The target is Sjogrens syndrome scleroderma autoantigen 1, from Thermoprotei.

Target sequence: MEAEVDPVKKMAELIKAGAVMLAETCPYPGCGLPLFRLKTGEVVCPVHGRVYLVKTEEEARAVKTSVSLAMTLDRIEERALMEMNAMLSERGEIDPTELIRWLEVVERVRRIKSVIASRPSSTK

Starting minibinder sequence: QTLFDRHLAALARLGIPVRVITEPEDPDLRFIEYRDRGRRYRVVFWVDPDGGLPDLQFAQPLN

A model of the two together, with the target as the first chain:
Amino acid sequence: MEAEVDPVKKMAELIKAGAVMLAETCPYPGCGLPLFRLKTGEVVCPVHGRVYLVKTEEEARAVKTSVSLAMTLDRIEERALMEMNAMLSERGEIDPTELIRWLEVVERVRRIKSVIASRPSSTK
Amino acid sequence: QTLFDRHLAALARLGIPVRVITEPEDPDLRFIEYRDRGRRYRVVFWVDPDGGLPDLQFAQPLN
């Protein structure tokens, strides 16, 4: 992030990609660059990256919960992959029942991530 | 180093006074308010370095 210190170039790239310049500015102290909304709906500072704009503390809590769930699911998947790799490496013998259980964990995690990624905010 | 710590350090380097506010309902929730270049900023952080969750940065417009 800090290696790219030409904000004018970054802003031009964002505009070419279809991002919209917002009236709000980056909240990192001393920055002051305008924020951009990407086509995905994400808001970014050209230099400091992703920023979540919220109007209320309630919105901030909802965003925190959603991000926390996604990160927890990533950690579960990583752990399941580590466990399966350990089974494959340490003994050369594999209990198919244990392997299937870990594969089911991965499948469920990916299904939940897919549902979260497709959920509109109004579906509470 | 959390985003909250980085913001405080940057404010200190710039000599900008900051008001830190803690929400009683959620003690992990921290707010900072400061004025920079004539604009007021209110930035919300969740500080959870032990949980392995990413620090989150929110901007809440004032005025």
């Amino acid at each position: 992030m800090e290696a790219e210190v030409d904000p004018v170039k970054k802003m031009a790239e964002l505009i070419k990609a279809g991002a919209v310049m917002l009236a709000e500015t980056c909240p990192y102290p001393g920055c002051g660059l305008p924020l951009f909304r990407l086509k995905t709906g994400e808001v970014v500072c050209p230099v400091h990256g992703r920023v979540y704009l919220v109007k209320t503390e309630e919105e901030a809590r909802a965003v925190k919960t959603s991000v926390s769930l996604a990160m927890t699911l990533d950690r579960i998947e990583e752990r399941a992959l580590m466990e399966m790799n350990a089974m494959l490496s340490e003994r050369g013998e594999i209990d198919p029942t244990e392997l299937i259980r870990w594969l089911e964990v991965v499948e469920r995690v990916r299904r939940i991530k897919s549902v979260i990624a497709s959920r509109p905010s109004s579906t509470k | 180093q959390t985003l909250f710590d980085r913001h405080l350090a940057a404010l200190a380097r710039l000599g900008i006074p900051v008001r830190v506010i803690t929400e009683p309902e959620d003690p992990d929730l921290r707010f900072i308010e400061y004025r920079d270049r004539g604009r007021r900023y209110r930035v919300v952080f969740w500080v959870d370095p032990d949980g392995g969750l990413p620090d989150l940065q929110f901007a809440q417009p004032l005025n």

Every structure and every change in binding described here is a prediction, and none is a measurement.

We begin with two mutations in the binder, R to W at position 37 and V to M at position 43. R37, in a loop, hydrogen-bonds to the backbone of target G30 and C31, while V43, on strand 3, rests against target P27. The pair is worth a look, because it is predicted to impair binding severely. The variant has no reliable placement on the target. Losing arginine's hydrogen bonds could be responsible, as could crowding at the proline.

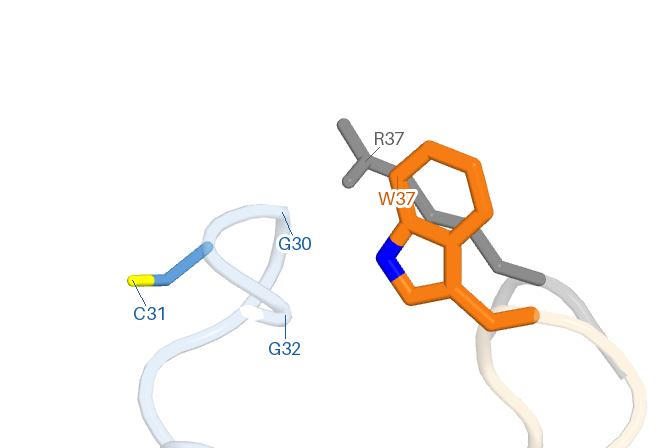
R to W at position 37, overlaid on the earlier pose near target G30, C31 and G32, with the old side chain gray, the new one orange and target residues blue. Here and below, any dashes link polar atoms that lie close in one sampled model; a bond that most other predictions lack is treated as absent in the text.

Back on the starting design, take D to M at position 36 and L to N at position 53. D36, on strand 2, hydrogen-bonds to the backbone of target G30, and loop residue L53 just grazes target M71. Were the binder to take on both, the expected result would be a large loss of binding. No dependable complex emerges. Methionine cannot replace aspartate's hydrogen bond, which may matter, but we cannot separate the two mutations.

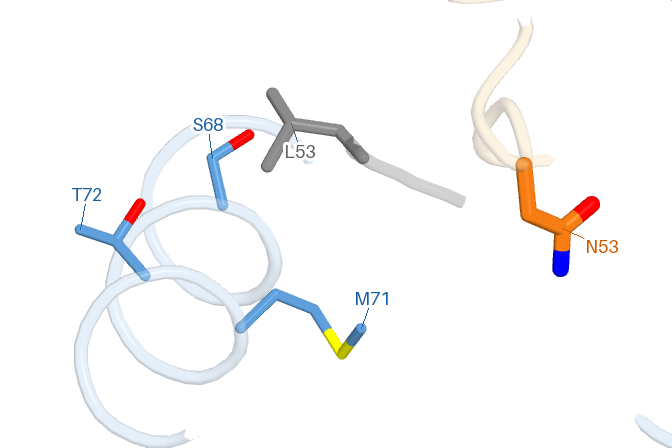
L to N at position 53, overlaid on the earlier pose near target S68, M71 and T72.

Now consider Y to H at position 34, on strand 2. The tyrosine hydrogen-bonds to the backbone of target P27 and lies against P29. With this mutation applied, predicted binding is reduced, and the binder's placement becomes uncertain. The smaller, more polar histidine probably lacks the reach and surface to cover this proline-rich target loop.

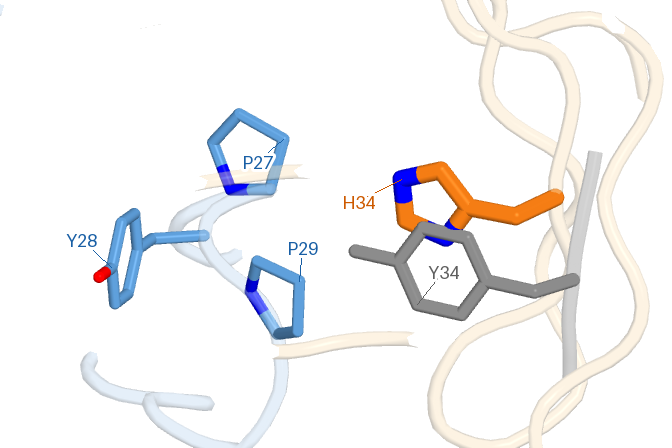
Y to H at position 34, with target P27, Y28 and P29.

The next variant combines H to V at position 7 with L to Y at position 53. H7, on helix 1, sits against target Y28 and P29, while L53 brushes target M71. In the prediction, this binder falls far short of the best design so far, still the starting sequence. Its contacts cannot be assigned with confidence. Valine may be too short to replace the histidine ring, although the tyrosine could also contribute.

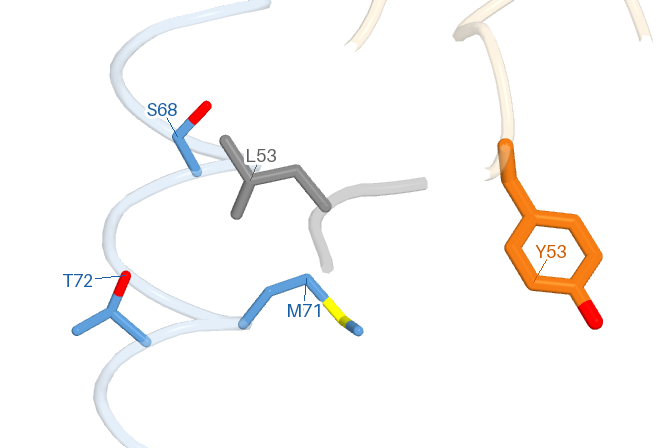
L to Y at position 53, overlaid on the earlier pose near target S68, M71 and T72.

We turn to R to V at position 13 and Q to F at position 57. R13, on helix 1, has no consistent target contact, and loop residue Q57 lightly touches target Y52. Introduced into the best design so far, these mutations produce a computed loss in binding. There is no trustworthy pose, and the sparse original contacts don't explain the loss.

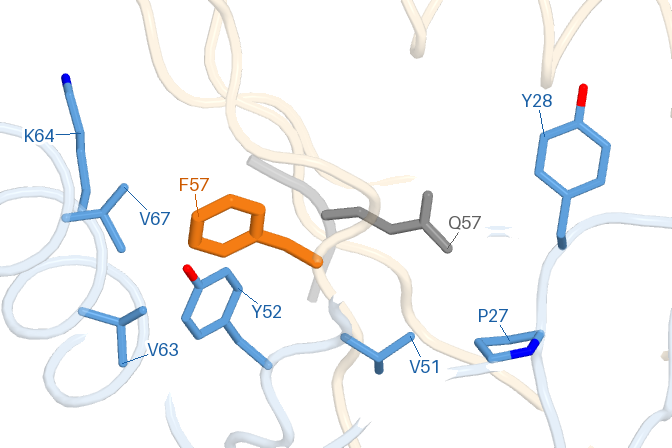
Q to F at position 57, with target residues including V51, Y52 and V63.

Next come Y to V at position 41 and L to M at position 53. Y41, on strand 3, hydrogen-bonds to target T25 and leans on P27, whereas L53 only skims target M71. Modeling suggests that the binder loses a great deal of affinity, and it settles on no clear pose. Valine has neither tyrosine's hydroxyl nor its ring, so position 41 is a plausible cause, though it isn't tested alone.

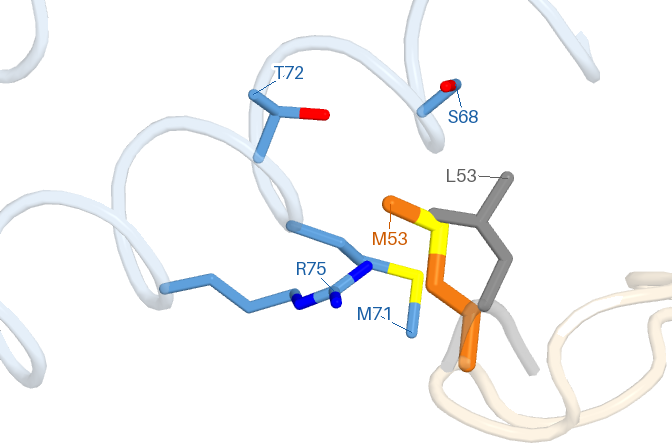
L to M at position 53, with target S68, M71, T72 and R75.

Also on strand 3, we have R to F at position 42, where the arginine forms a salt bridge with target E57. This mutation is worth a look, because it sharply impairs modeled binding. The resulting complex is too uncertain to read. A likely reason is that phenylalanine removes the glutamate's charged partner and offers a nonpolar ring in exchange.

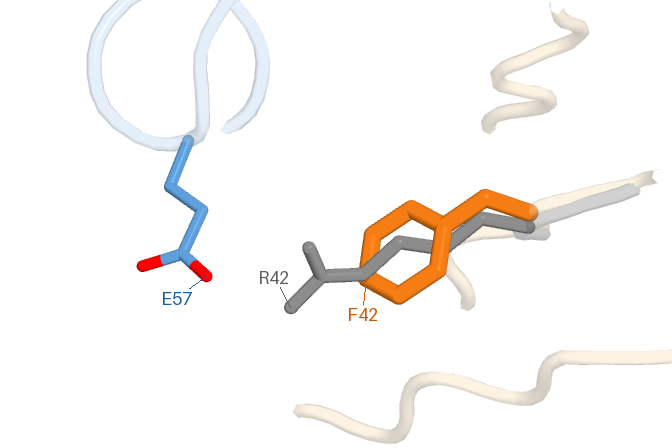
R to F at position 42, overlaid on the earlier pose beside target E57.

Now pair Q to L at position 57 with Q to Y at position 60. Q57 has a glancing contact with target Y52, and Q60, on strand 4, skims target V54 through E57. Were the binder to adopt these, the predicted result would be a loss of binding, with no well-defined pose. Polar side chains may suit these spots, but such faint contacts leave the cause open.

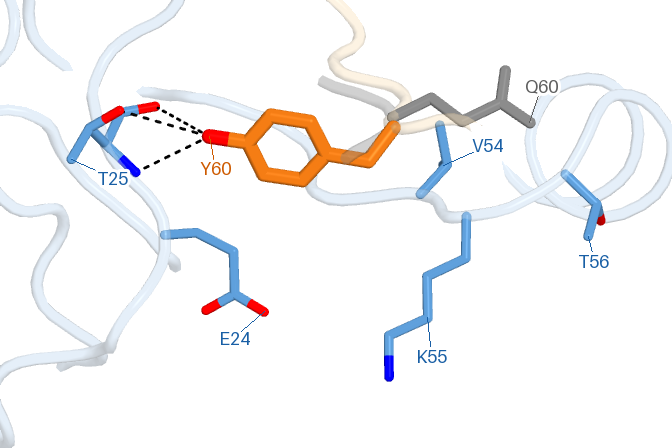
Q to Y at position 60, with target E24, T25, V54, K55 and T56.

Still working from the starting design, we come to V to L at position 44 and W to F at position 46, both on strand 3. V44 makes no lasting target contact, and W46 rests on target K64. With both applied, predicted binding is enhanced, and this becomes the best design so far.

L44 now reaches target E57 and A60, and F46 covers target A60, R61 and K64. Binder L29 also comes against target E57. The strand seems to fit the target helix more closely, using the alanine and the hydrocarbon stems of the charged residues as a packing surface. This variant alone cannot tell us which mutation matters more.

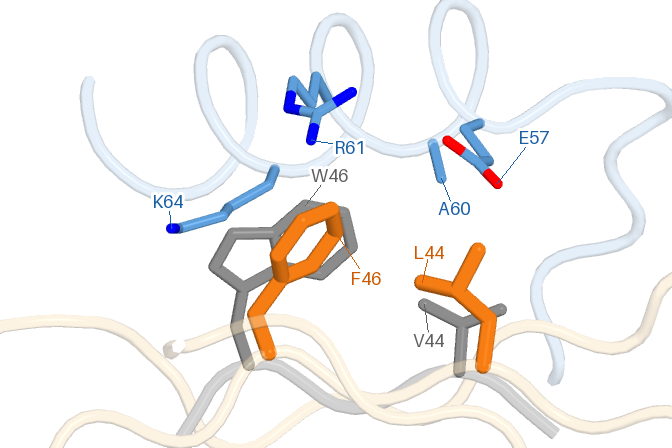
W to F at position 46 and V to L at position 44, with target E57, A60, R61 and K64.

Keeping L44 and F46, we add L to Y at position 53 and F to V at position 58. L53 here grazes target K64 and S68, while F58, on strand 4, nestles among target Y52, V54, A60, V63 and K64. This binder is predicted to underperform the best design so far. Y53 only brushes target S68 and M71, and V58 keeps target Y52, V54 and A60 but loses V63 and K64. Valine probably underfills the space that the ring occupied.

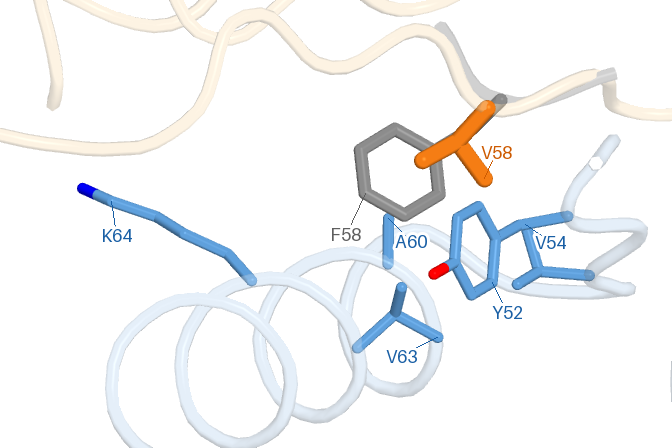
F to V at position 58, with target Y52, V54, A60, V63 and K64.

On strand 2, take F to Y at position 31 and Y to N at position 34. F31 lies against target E57, and Y34 bonds to the backbone of target P27 while covering P29. Introduced into the best design so far, the pair produces a large predicted loss in binding, and no reliable pose. Asparagine, like histidine earlier, may be too small for position 34, though the added hydroxyl at 31 could share the blame.

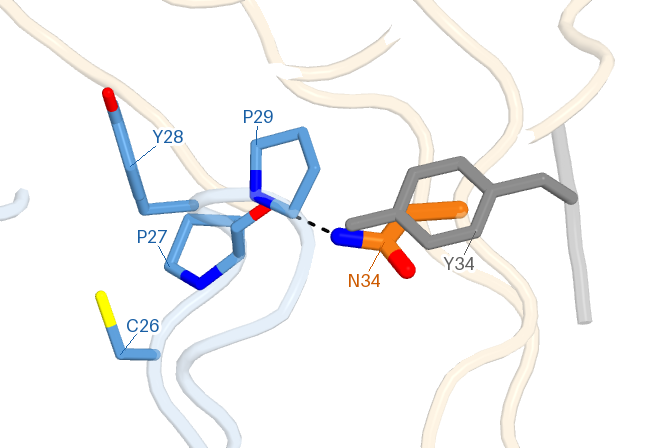
Y to N at position 34, with target C26, P27, Y28 and P29.

Our next variant carries L to A at position 11 and E to R at position 23. L11, on helix 1, contacts target P29, and loop residue E23 sits near target E57, which is also negative. Modeling suggests that the binder gains affinity, so both mutations are carried forward.

A11 still touches target P29, and R23 forms a salt bridge with target E57. Binder R6 and A10 gain contact with target Y28, and binder I16 with target P29. Meanwhile, binder L29 leaves target E57, and binder Y34 and D36 lose their hydrogen bonds to the target backbone. Turning repulsion into attraction is an appealing explanation, but the smaller alanine may also help the helix settle.

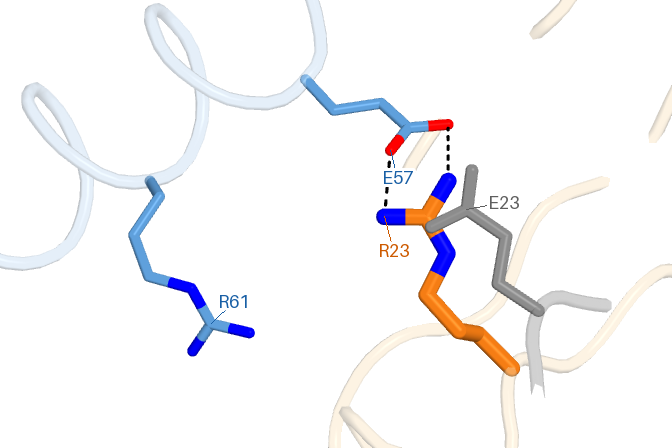
E to R at position 23, with target E57 and R61.

Now consider A to W at position 59, on strand 4. The alanine touches target P27, and its backbone hydrogen-bonds with the backbone of target Y52 and V54. The mutation is worth a look, because it is predicted to impair binding.

W59 keeps those interactions and adds target E24 and L53. Binder Y34, D36 and Y41 regain hydrogen bonds, but binder R6 and I16 lose their contacts, and binder D28 loses a salt bridge to target R61. Accommodating the rigid, bulky ring may shift the binder at a cost that the extra contacts don't repay.

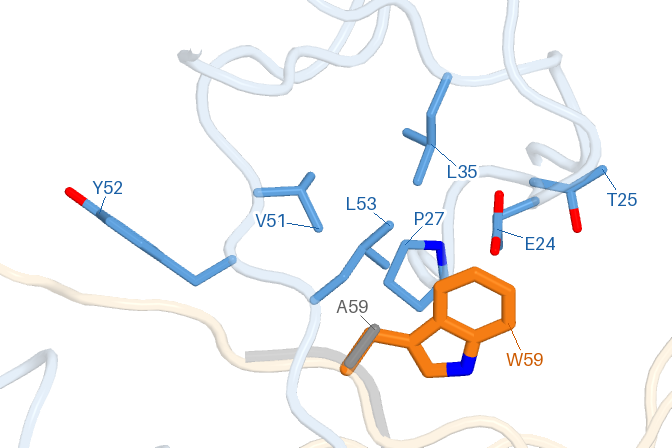
A to W at position 59, with target residues including E24, P27, Y52 and L53.

With alanine retained at 59, we look at F to T at position 31, where the ring rests on target E57. Were the binder to take this on, the computed result would be an improvement in binding, making it the best design so far.

T31 hardly reaches target E57, but binder L29 returns to that glutamate. Binder Y34 and D36 recover their hydrogen bonds to the target backbone, while binder R6 and I16 lose their contacts. A small polar side chain presumably suits this charged neighborhood better than an aromatic ring and leaves its neighbors room.

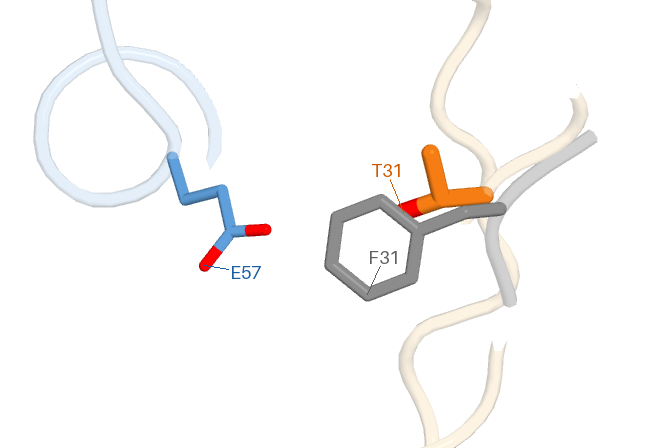
F to T at position 31, beside target E57.

Carrying T31 forward, we try A to M at position 59, where alanine meets target P27 and pairs with the backbone of target Y52 and V54. With this applied, predicted binding is roughly maintained, and alanine stays. M59 preserves those interactions and reaches target E24 and L53. Binder G52 gains a backbone hydrogen bond to target R75, and binder D26 is no longer close to the like charge of target E57. Flexible methionine may fit more easily than tryptophan, yet its added contacts bring no clear benefit.

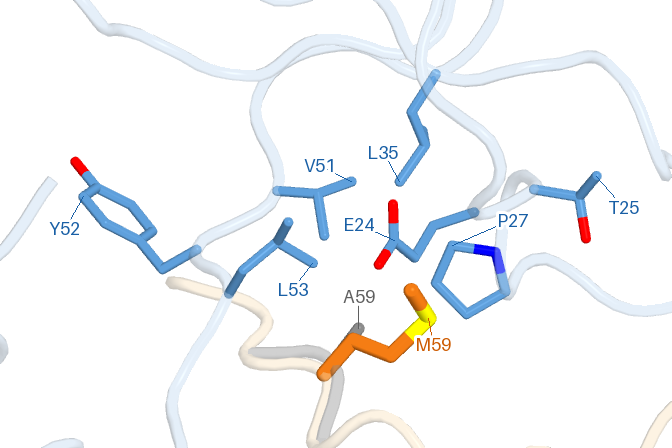
A to M at position 59, with target residues including E24, P27, Y52 and L53.

In the binder's loops, take L to Y at position 53 and P to K at position 61. L53 skims target S68 and M71, and P61 rests on target E24. This binder about matches the best design so far in predicted binding, and neither mutation is kept. Y53 lies along target K64 and hydrogen-bonds to it, while K61 makes a backbone-to-backbone hydrogen bond with target V54. Unless the two effects cancel, tyrosine is tolerated here, which suggests that the earlier losses involving Y53 owed more to positions 7 and 58.

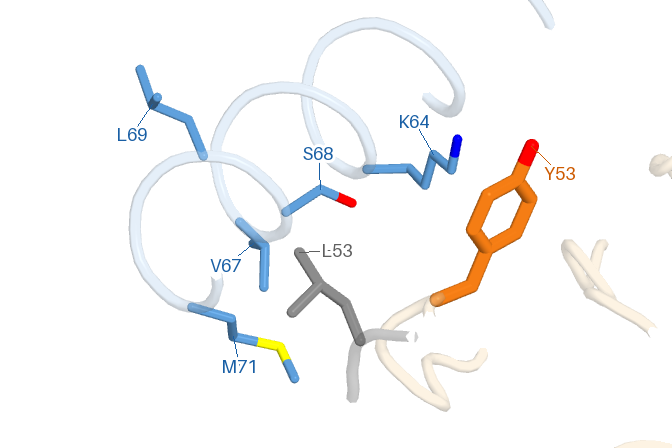
L to Y at position 53, with target residues including K64, S68 and M71.

Now take F to W at position 46, which restores the starting residue where phenylalanine covers target A60, R61 and K64. Introduced into the best design so far, it produces essentially no net change in predicted binding, so F46 stays. W46 covers the same residues, while binder R23 comes near the like charge of target R61 and binder D28 loses its salt bridge to that arginine. Either ring appears to serve. That points to L44 as the source of the earlier gain, although the surrounding design has since changed.

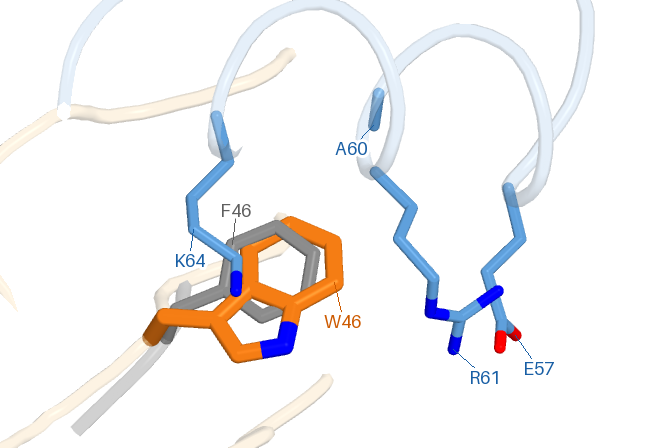
F to W at position 46, with target E57, A60, R61 and K64.

The best design overall therefore carries L to A at position 11, E to R at position 23, F to T at position 31, V to L at position 44 and W to F at position 46. It is predicted to bind far better than the start, with a confidently modeled interface.

Final sequence: QTLFDRHLAAAARLGIPVRVITRPEDPDLRTIEYRDRGRRYRVLFFVDPDGGLPDLQFAQPLN

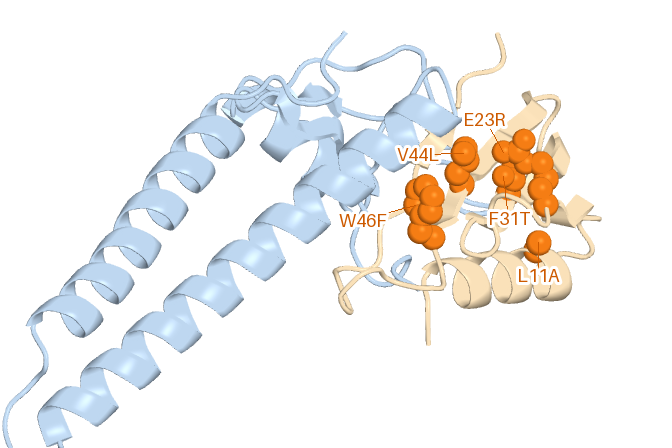
The whole final complex, with the target pale blue, the binder pale orange and the side chains that differ from the start as orange spheres.

So what does this target want from a binder? Along the target loop from T25 to G30, the predictions favor rings against the prolines and hydrogen-bond partners for the exposed polar groups. Binder H7, Y34, D36 and Y41 supply these, with V43 and the alanines at 10 and 11 alongside. At target Y52 and V54, they favor backbone pairing through binder Q57 and A59, with a large hydrophobic ring at 58 reaching the target helix. Against that helix, they favor leucine at 44 and either phenylalanine or tryptophan at 46.

Around target E57, the predictions favor arginines at binder positions 23 and 42 and a small polar residue at 31, while binder D26 and D28 complement target R61. They argue against an acid at 23, aromatic rings at 31 or 42, and tryptophan at 59. They also discourage shrinking the ring at 34 and, on the evidence of paired mutations only, the rings at 7, 41 and 58.